Interviewer: Which surface of the target, a DUF6950 domain-containing protein from Paracoccaceae, does this 63-residue minibinder cover?

The target sequence is MSSAEIDALKAHWRSSRFEWGGANCALSVCDYVRDRTGVDPAAPWRGAYSDEDSARAILDAHGGLLGLFRYGMEQAGFPEGEAIAGRPVVARVFGVEAAGVCAGPRQIFRTERGVLEMRAEVLGAWIV

The starting binder is MSKLIMKAEAIVLYKPSENADEIIRELLDKILEKYKDKGYISVVEVRKDEKIGRIKIIYEVYE

Designer: It covers the target's Val115 to Met118 strand, the loops carrying Phe94 and Arg113, and their surroundings. The binder's second strand pairs with that strand, and its first helix lies across the loops. All structures and binding effects here are computed, so experiments might tell a different story.

Interviewer: What does Met1His do?

Designer: Predicted binding is essentially unchanged. Met1, in the binder's terminal loop, has no lasting contact, and histidine only grazes the target's Asp7. Binder Leu32 also settles against target Thr111, but the starting design remains the current lead.

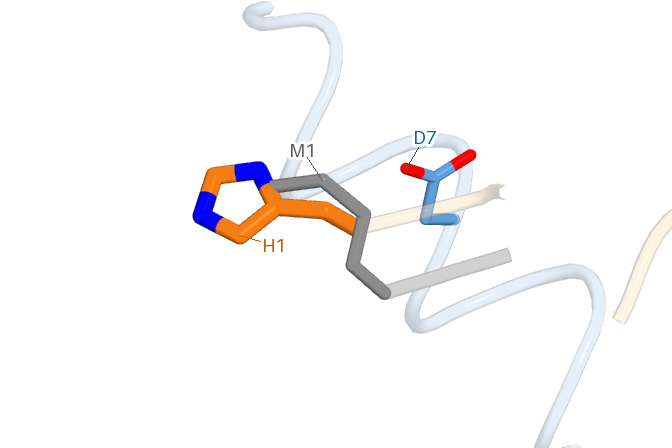
Met1His beside Asp7, with the old side chain gray, the new one orange and target residues blue. Here and below, any dashes link polar atoms that lie close in one sampled model; a bond that most other predictions lack is treated as absent in the text.

Interviewer: And Arg25His/Val43Thr?

Designer: This variant is predicted to bind worse. In the binder's helix, Arg25 hydrogen-bonds to the backbone of target Phe94 and rests on Val96. Histidine keeps both contacts and adds Val93. On the second strand, Thr43 retains valine's contacts with target Glu117 and Met118 and gains a backbone hydrogen bond to Arg106. However, binder Ser42 loses its bond to Arg106, and binder Leu28 leaves Phe94. The pair alone cannot show which substitution is responsible.

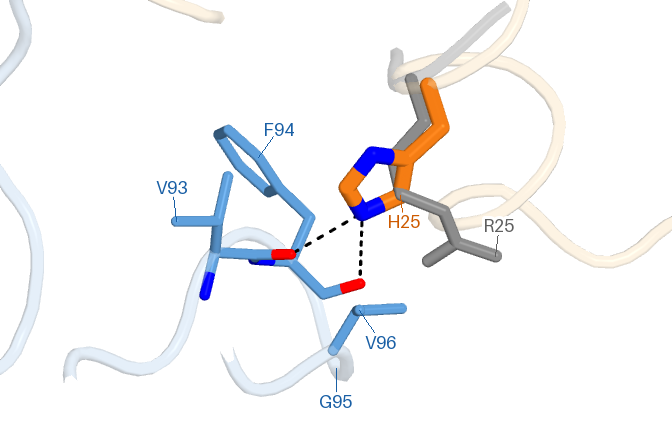
Arg25His with target residues Val93 to Val96.

Interviewer: How does Asp21Glu/Ile41Leu fare?

Designer: The predicted effect is negative. Position 21 in the helix still touches target Phe94, while position 41 keeps its backbone bonds to target Val115 and Glu117 and its packing on Leu116. Binder Ser42 stops packing against Glu117, but that small change explains little.

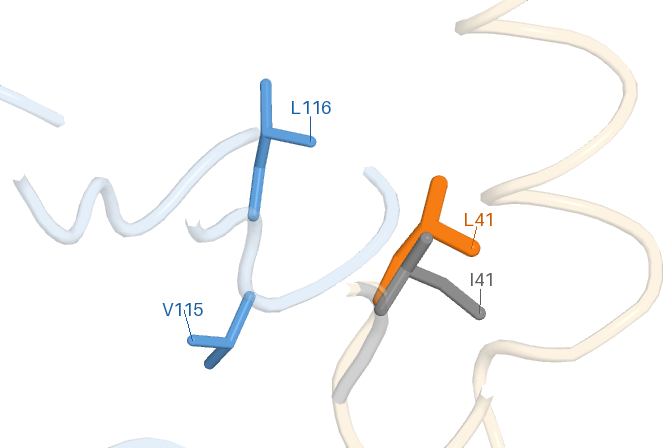
Ile41Leu with target Val115 and Leu116.

Interviewer: What about Leu32Phe, in the helix?

Designer: It is predicted to impair binding. Leucine only brushes the target around Arg113 to Leu116, whereas phenylalanine presses on that whole stretch. Despite some new contacts elsewhere, binder Ile41, Ser42 and Val43 lose their packing on target Leu116, Glu117 and Met118, respectively. The ring may wedge the paired strands out of their close fit.

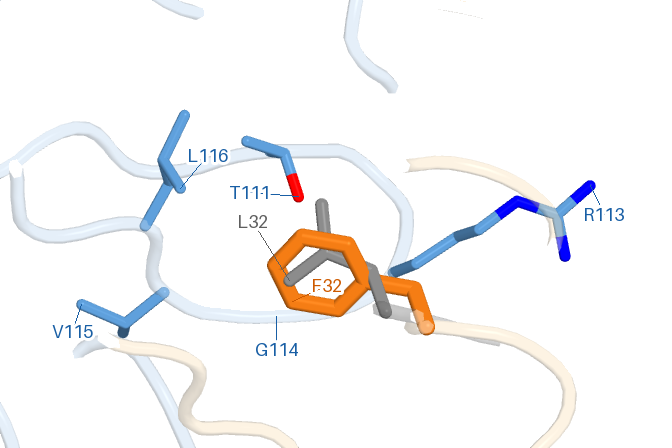
Leu32Phe with target Thr111 and Arg113 to Leu116.

Interviewer: And its neighbour, with Glu33Pro?

Designer: That variant is predicted to bind worse. Both side chains lie against target Arg113, and binder Asp21 even gains contact with target Gly95, so the contacts offer no explanation. Proline may strain the helix, and it removes a negative charge near the arginine.

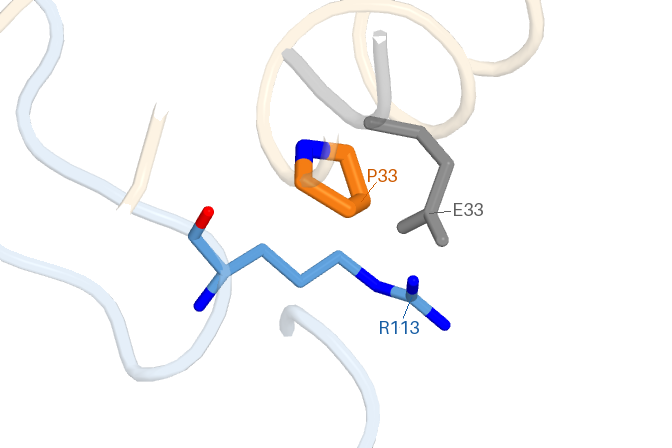
Glu33Pro beside target Arg113.

Interviewer: What happens with Arg25His alone?

Designer: Predicted binding stays about level, so the current lead stands. Histidine again bonds to the backbone of target Val93 and Phe94 and packs on Val93 and Val96, while binder Leu28 loses Phe94. This suggests that the earlier pair suffers from Val43Thr, either by itself or in combination with histidine.

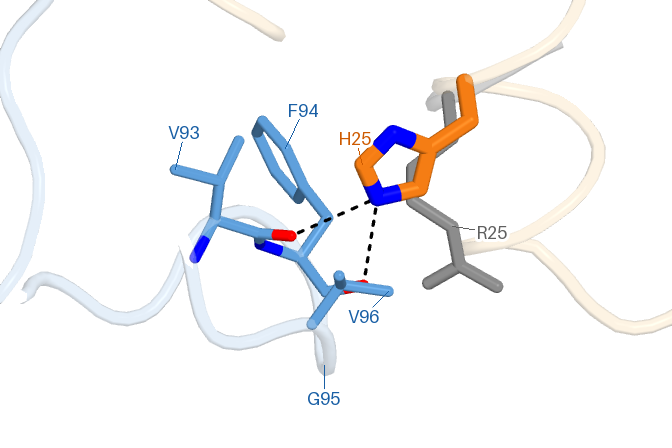
Arg25His with target Val93, Phe94, Gly95 and Val96.

Interviewer: What is the result of Arg25Lys/Ser42Ala?

Designer: The predicted effect is strongly negative. No reliable bound arrangement emerges, so I cannot describe new contacts. Alanine lacks the hydroxyl that suits Ser42 to bonding with target Arg106 and Glu117, and lysine may not reproduce arginine's hold on the Phe94 backbone. Either could matter.

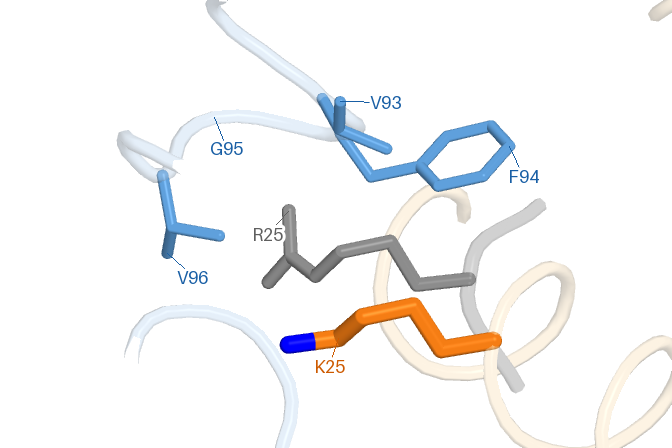
Arg25Lys with target residues Val93 to Val96.

Interviewer: How about Arg25Ala/Tyr40Met?

Designer: This variant is predicted to bind far worse. Ala25 has no stable contact with the target, and binder Val46 loses Phe94. On the second strand, Met40 keeps tyrosine's packing on target Val115 and Glu117 and adds Lys10. Losing the hold on the Phe94 loop seems the likelier cause, though the substitutions come together.

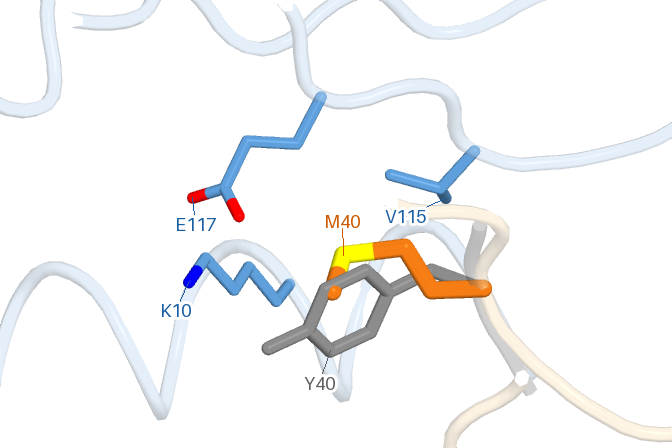
Tyr40Met with target Lys10, Val115 and Glu117.

Interviewer: And Leu32Phe/Ile41Thr?

Designer: It is predicted to impair binding severely, and the complex is too uncertain to read contacts from. Leu32Phe alone is already unfavorable. Threonine may deepen the loss by placing a smaller, polar side chain where isoleucine meets the target's hydrophobic Leu116.

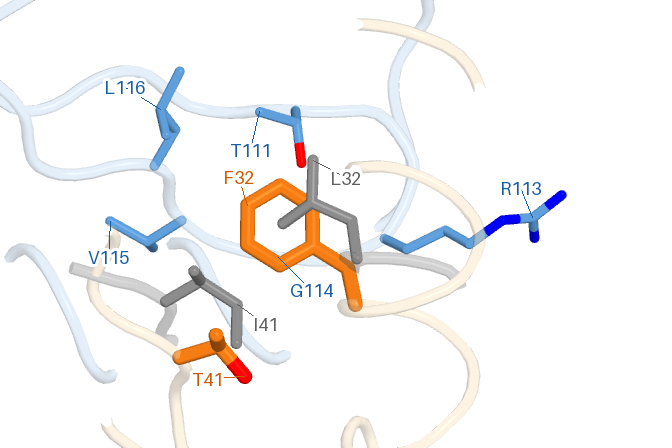
Leu32Phe/Ile41Thr with target Thr111 and Arg113 to Leu116.

Interviewer: What does Ile24Val/Tyr40Glu do?

Designer: The predicted effect is strongly negative. Val24 in the helix still touches target Phe94. Glu40 forms salt bridges with target Lys10 and Arg14, but gives up tyrosine's packing on Val115 and Glu117 and brings its charge close to that acidic Glu117. Binder Ser42 also loses its hydrogen bond and packing there. Repulsion may outweigh the salt bridges, although the shorter valine could contribute.

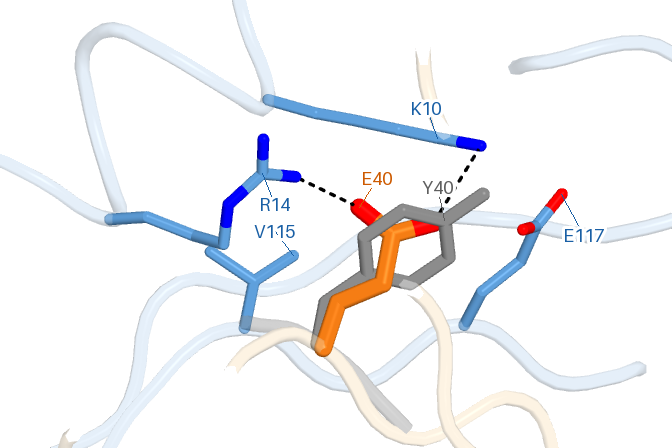
Tyr40Glu with target Lys10, Arg14, Val115 and Glu117.

Interviewer: What about Met1Gln/Asp29Ala?

Designer: This variant is predicted to bind better, and it becomes the current lead. Gln1, like methionine, makes no lasting contact. In the helix, Ala29 trades aspartate's salt bridge with target Arg113 for simple packing. Binder Glu33 now forms a salt bridge with that arginine, Leu32 packs on target Thr111, and Tyr40 hydrogen-bonds to target Lys10. Alanine favors helices and may let this one sit more comfortably, but neither substitution appears alone, so the credit stays with the pair.

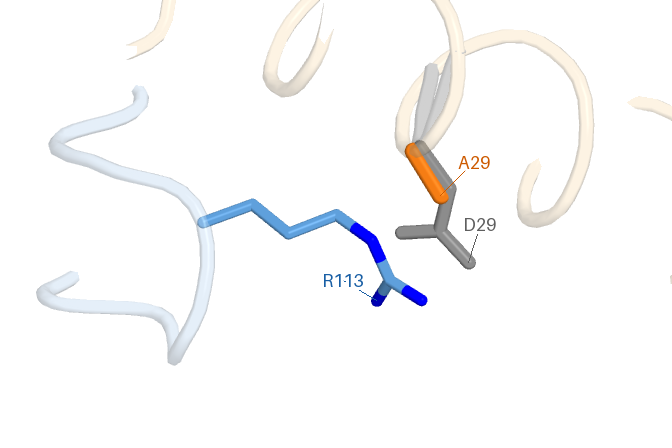
Asp29Ala beside target Arg113.

Interviewer: On that background, how does Glu33Tyr/Tyr40Phe fare?

Designer: The predicted effect is roughly neutral, and the pair is not carried forward. Tyr33 packs on target Arg113 in place of the salt bridge. Phe40 stays on target Val115 and Glu117 but loses Lys10, and binder Leu32 leaves Thr111. Those polar bonds appear dispensable when packing remains, unless the two substitutions offset each other.

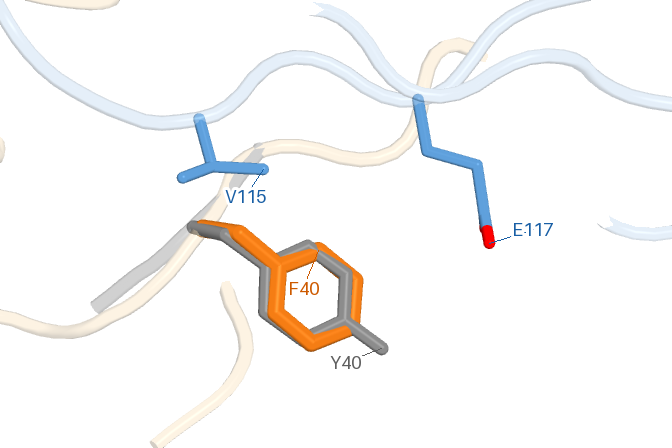
Tyr40Phe with target Val115 and Glu117, the old binder overlaid on the new pose.

Interviewer: And Arg25Ser?

Designer: It is predicted to impair binding greatly. Serine barely reaches target Phe94, losing both the backbone hydrogen bond and the packing on Val96. It can donate a hydrogen bond, but is probably too short to deliver one here.

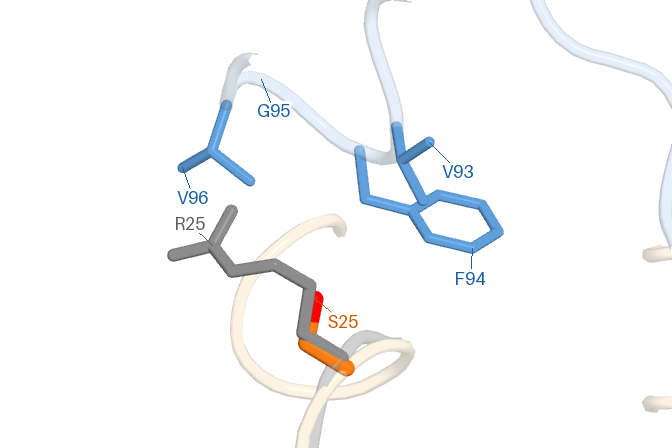
Arg25Ser with target residues Val93 to Val96.

Interviewer: What does Ile41Leu do by itself?

Designer: The variant is predicted to bind worse. Leucine keeps the strand pairing and the contact with target Leu116, but binder Leu28 loses its own packing on Leu116. Isoleucine, which branches close to the backbone, generally suits strands and may better support the neighbouring helix. This substitution could also account for the result of Asp21Glu/Ile41Leu.

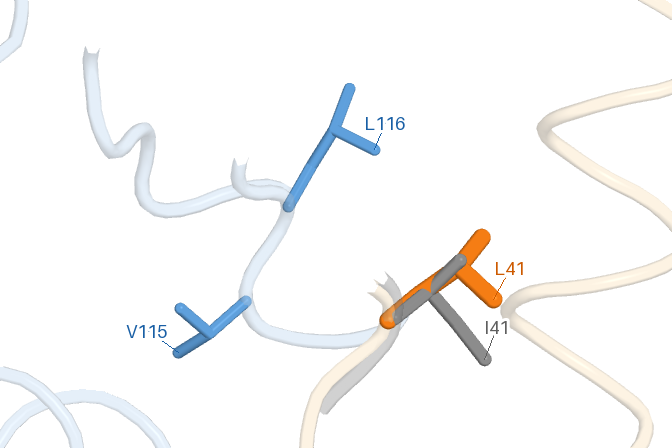
Ile41Leu against target Val115 and Leu116.

Interviewer: What about Leu28Ala?

Designer: The predicted effect is strongly negative. From the binder's helix, Leu28 spans target Phe94 and Leu116, linking the loop to the strand. Alanine only skims Phe94, and binder Val43 loses target Met118. I infer that it leaves a gap in the hydrophobic centre of the interface.

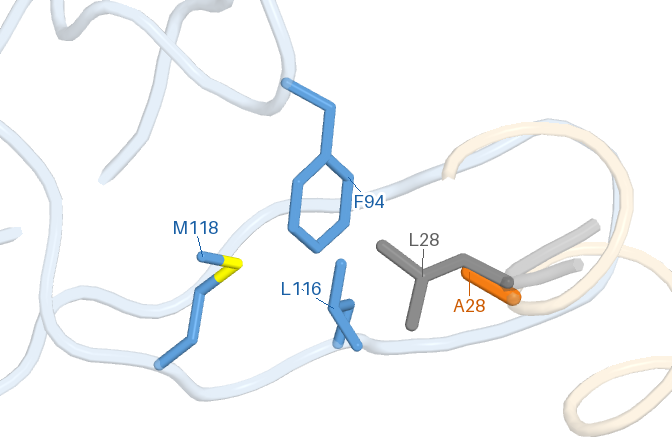
Leu28Ala with target Phe94, Leu116 and Met118.

Interviewer: And Leu28Phe?

Designer: It is predicted to impair binding, though less than alanine. The ring keeps target Phe94 and Leu116 and reaches Met118, while binder Val43 gains Leu116. The added contacts do not explain the loss. Perhaps the space fits leucine and a ring crowds it.

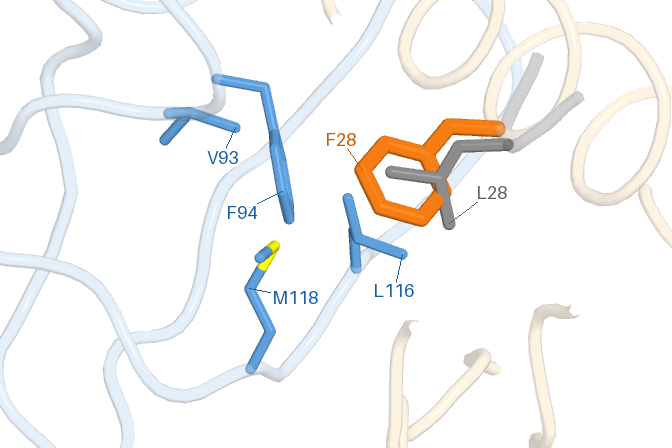
Leu28Phe with target Val93, Phe94, Leu116 and Met118.

Interviewer: How does Arg25Tyr fare?

Designer: This variant is predicted to bind much worse. Tyrosine holds no consistent contact with the target, so arginine's interactions with Phe94 and Val96 disappear. Binder Glu33 also loses its salt bridge with target Arg113. Size alone seems insufficient: arginine and histidine both place a hydrogen-bond donor at the loop backbone, and tyrosine apparently cannot.

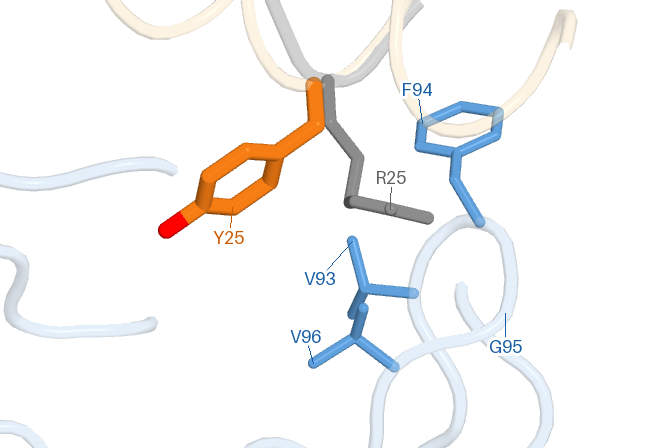
Arg25Tyr with target residues Val93 to Val96.

Interviewer: What does Tyr62Lys do?

Designer: It is predicted to improve binding and becomes the current lead. Tyr62, on the binder's third strand, has no lasting target contact. Lysine's only notable neighbour on the target is Arg106, a like charge, so the contacts do not explain the gain. An effect on the binder's own fold or overall charge is possible, but speculative.

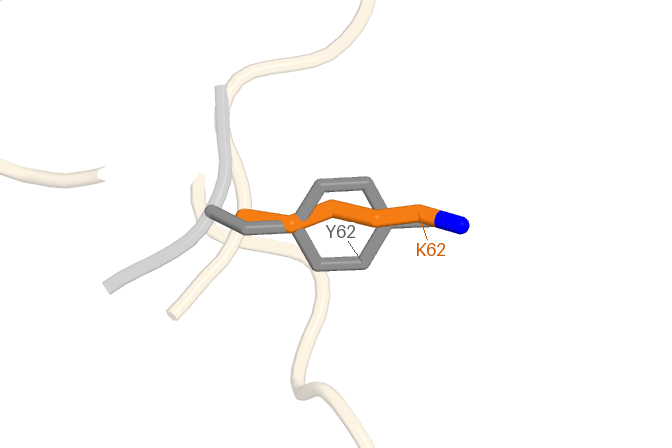
Tyr62Lys, with no target residue near enough to be drawn.

Interviewer: Which design is best overall?

Designer: The one carrying Met1Gln/Asp29Ala/Tyr62Lys. It is predicted to bind far better than the starting design, with a confidently modelled interface.

Its sequence is QSKLIMKAEAIVLYKPSENADEIIRELLAKILEKYKDKGYISVVEVRKDEKIGRIKIIYEVKE

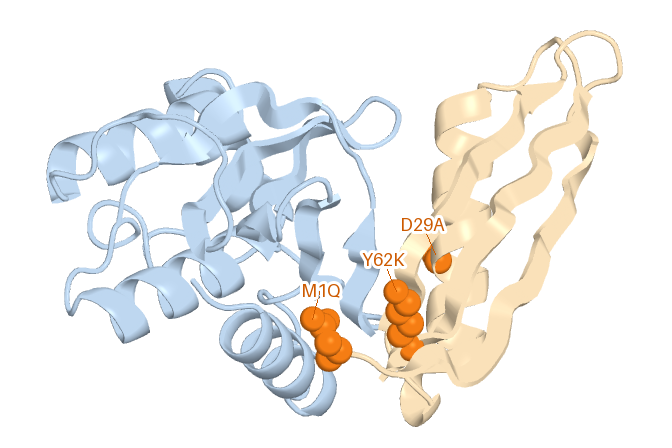
The final complex, with the target pale blue, the binder pale orange and the side chains that differ from the start as orange spheres.

Interviewer: So what does this target want from a binder?

Designer: The predictions favor a paired strand beside a closely fitted helix. On the binder's strand, Ile41 and Val43 make backbone bonds to the target while covering Leu116 and Met118, and both do best as branched hydrophobic residues among those tried. Ser42 offers a small polar group to target Arg106 and Glu117. An aromatic ring at binder position 40 suits target Val115 and Glu117, whereas an acid there looks risky.

In the helix, they favor leucine at 28, between target Phe94 and Leu116, and leucine over phenylalanine at 32. Position 25 needs a side chain that reaches and hydrogen-bonds to the Phe94 backbone, as arginine and histidine do. Binder Asp21, Ile24 and Val46 complete the cover of Phe94. A salt bridge from position 29 to target Arg113 appears unnecessary, and the best design has alanine there, with glutamine at 1 and lysine at 62.

The predictions argue against serine or tyrosine at binder position 25, alanine or phenylalanine at 28, proline at 33 and leucine at 41. Extra contacts or salt bridges do not reliably improve predicted binding, especially when they disturb the fit along the target's strand.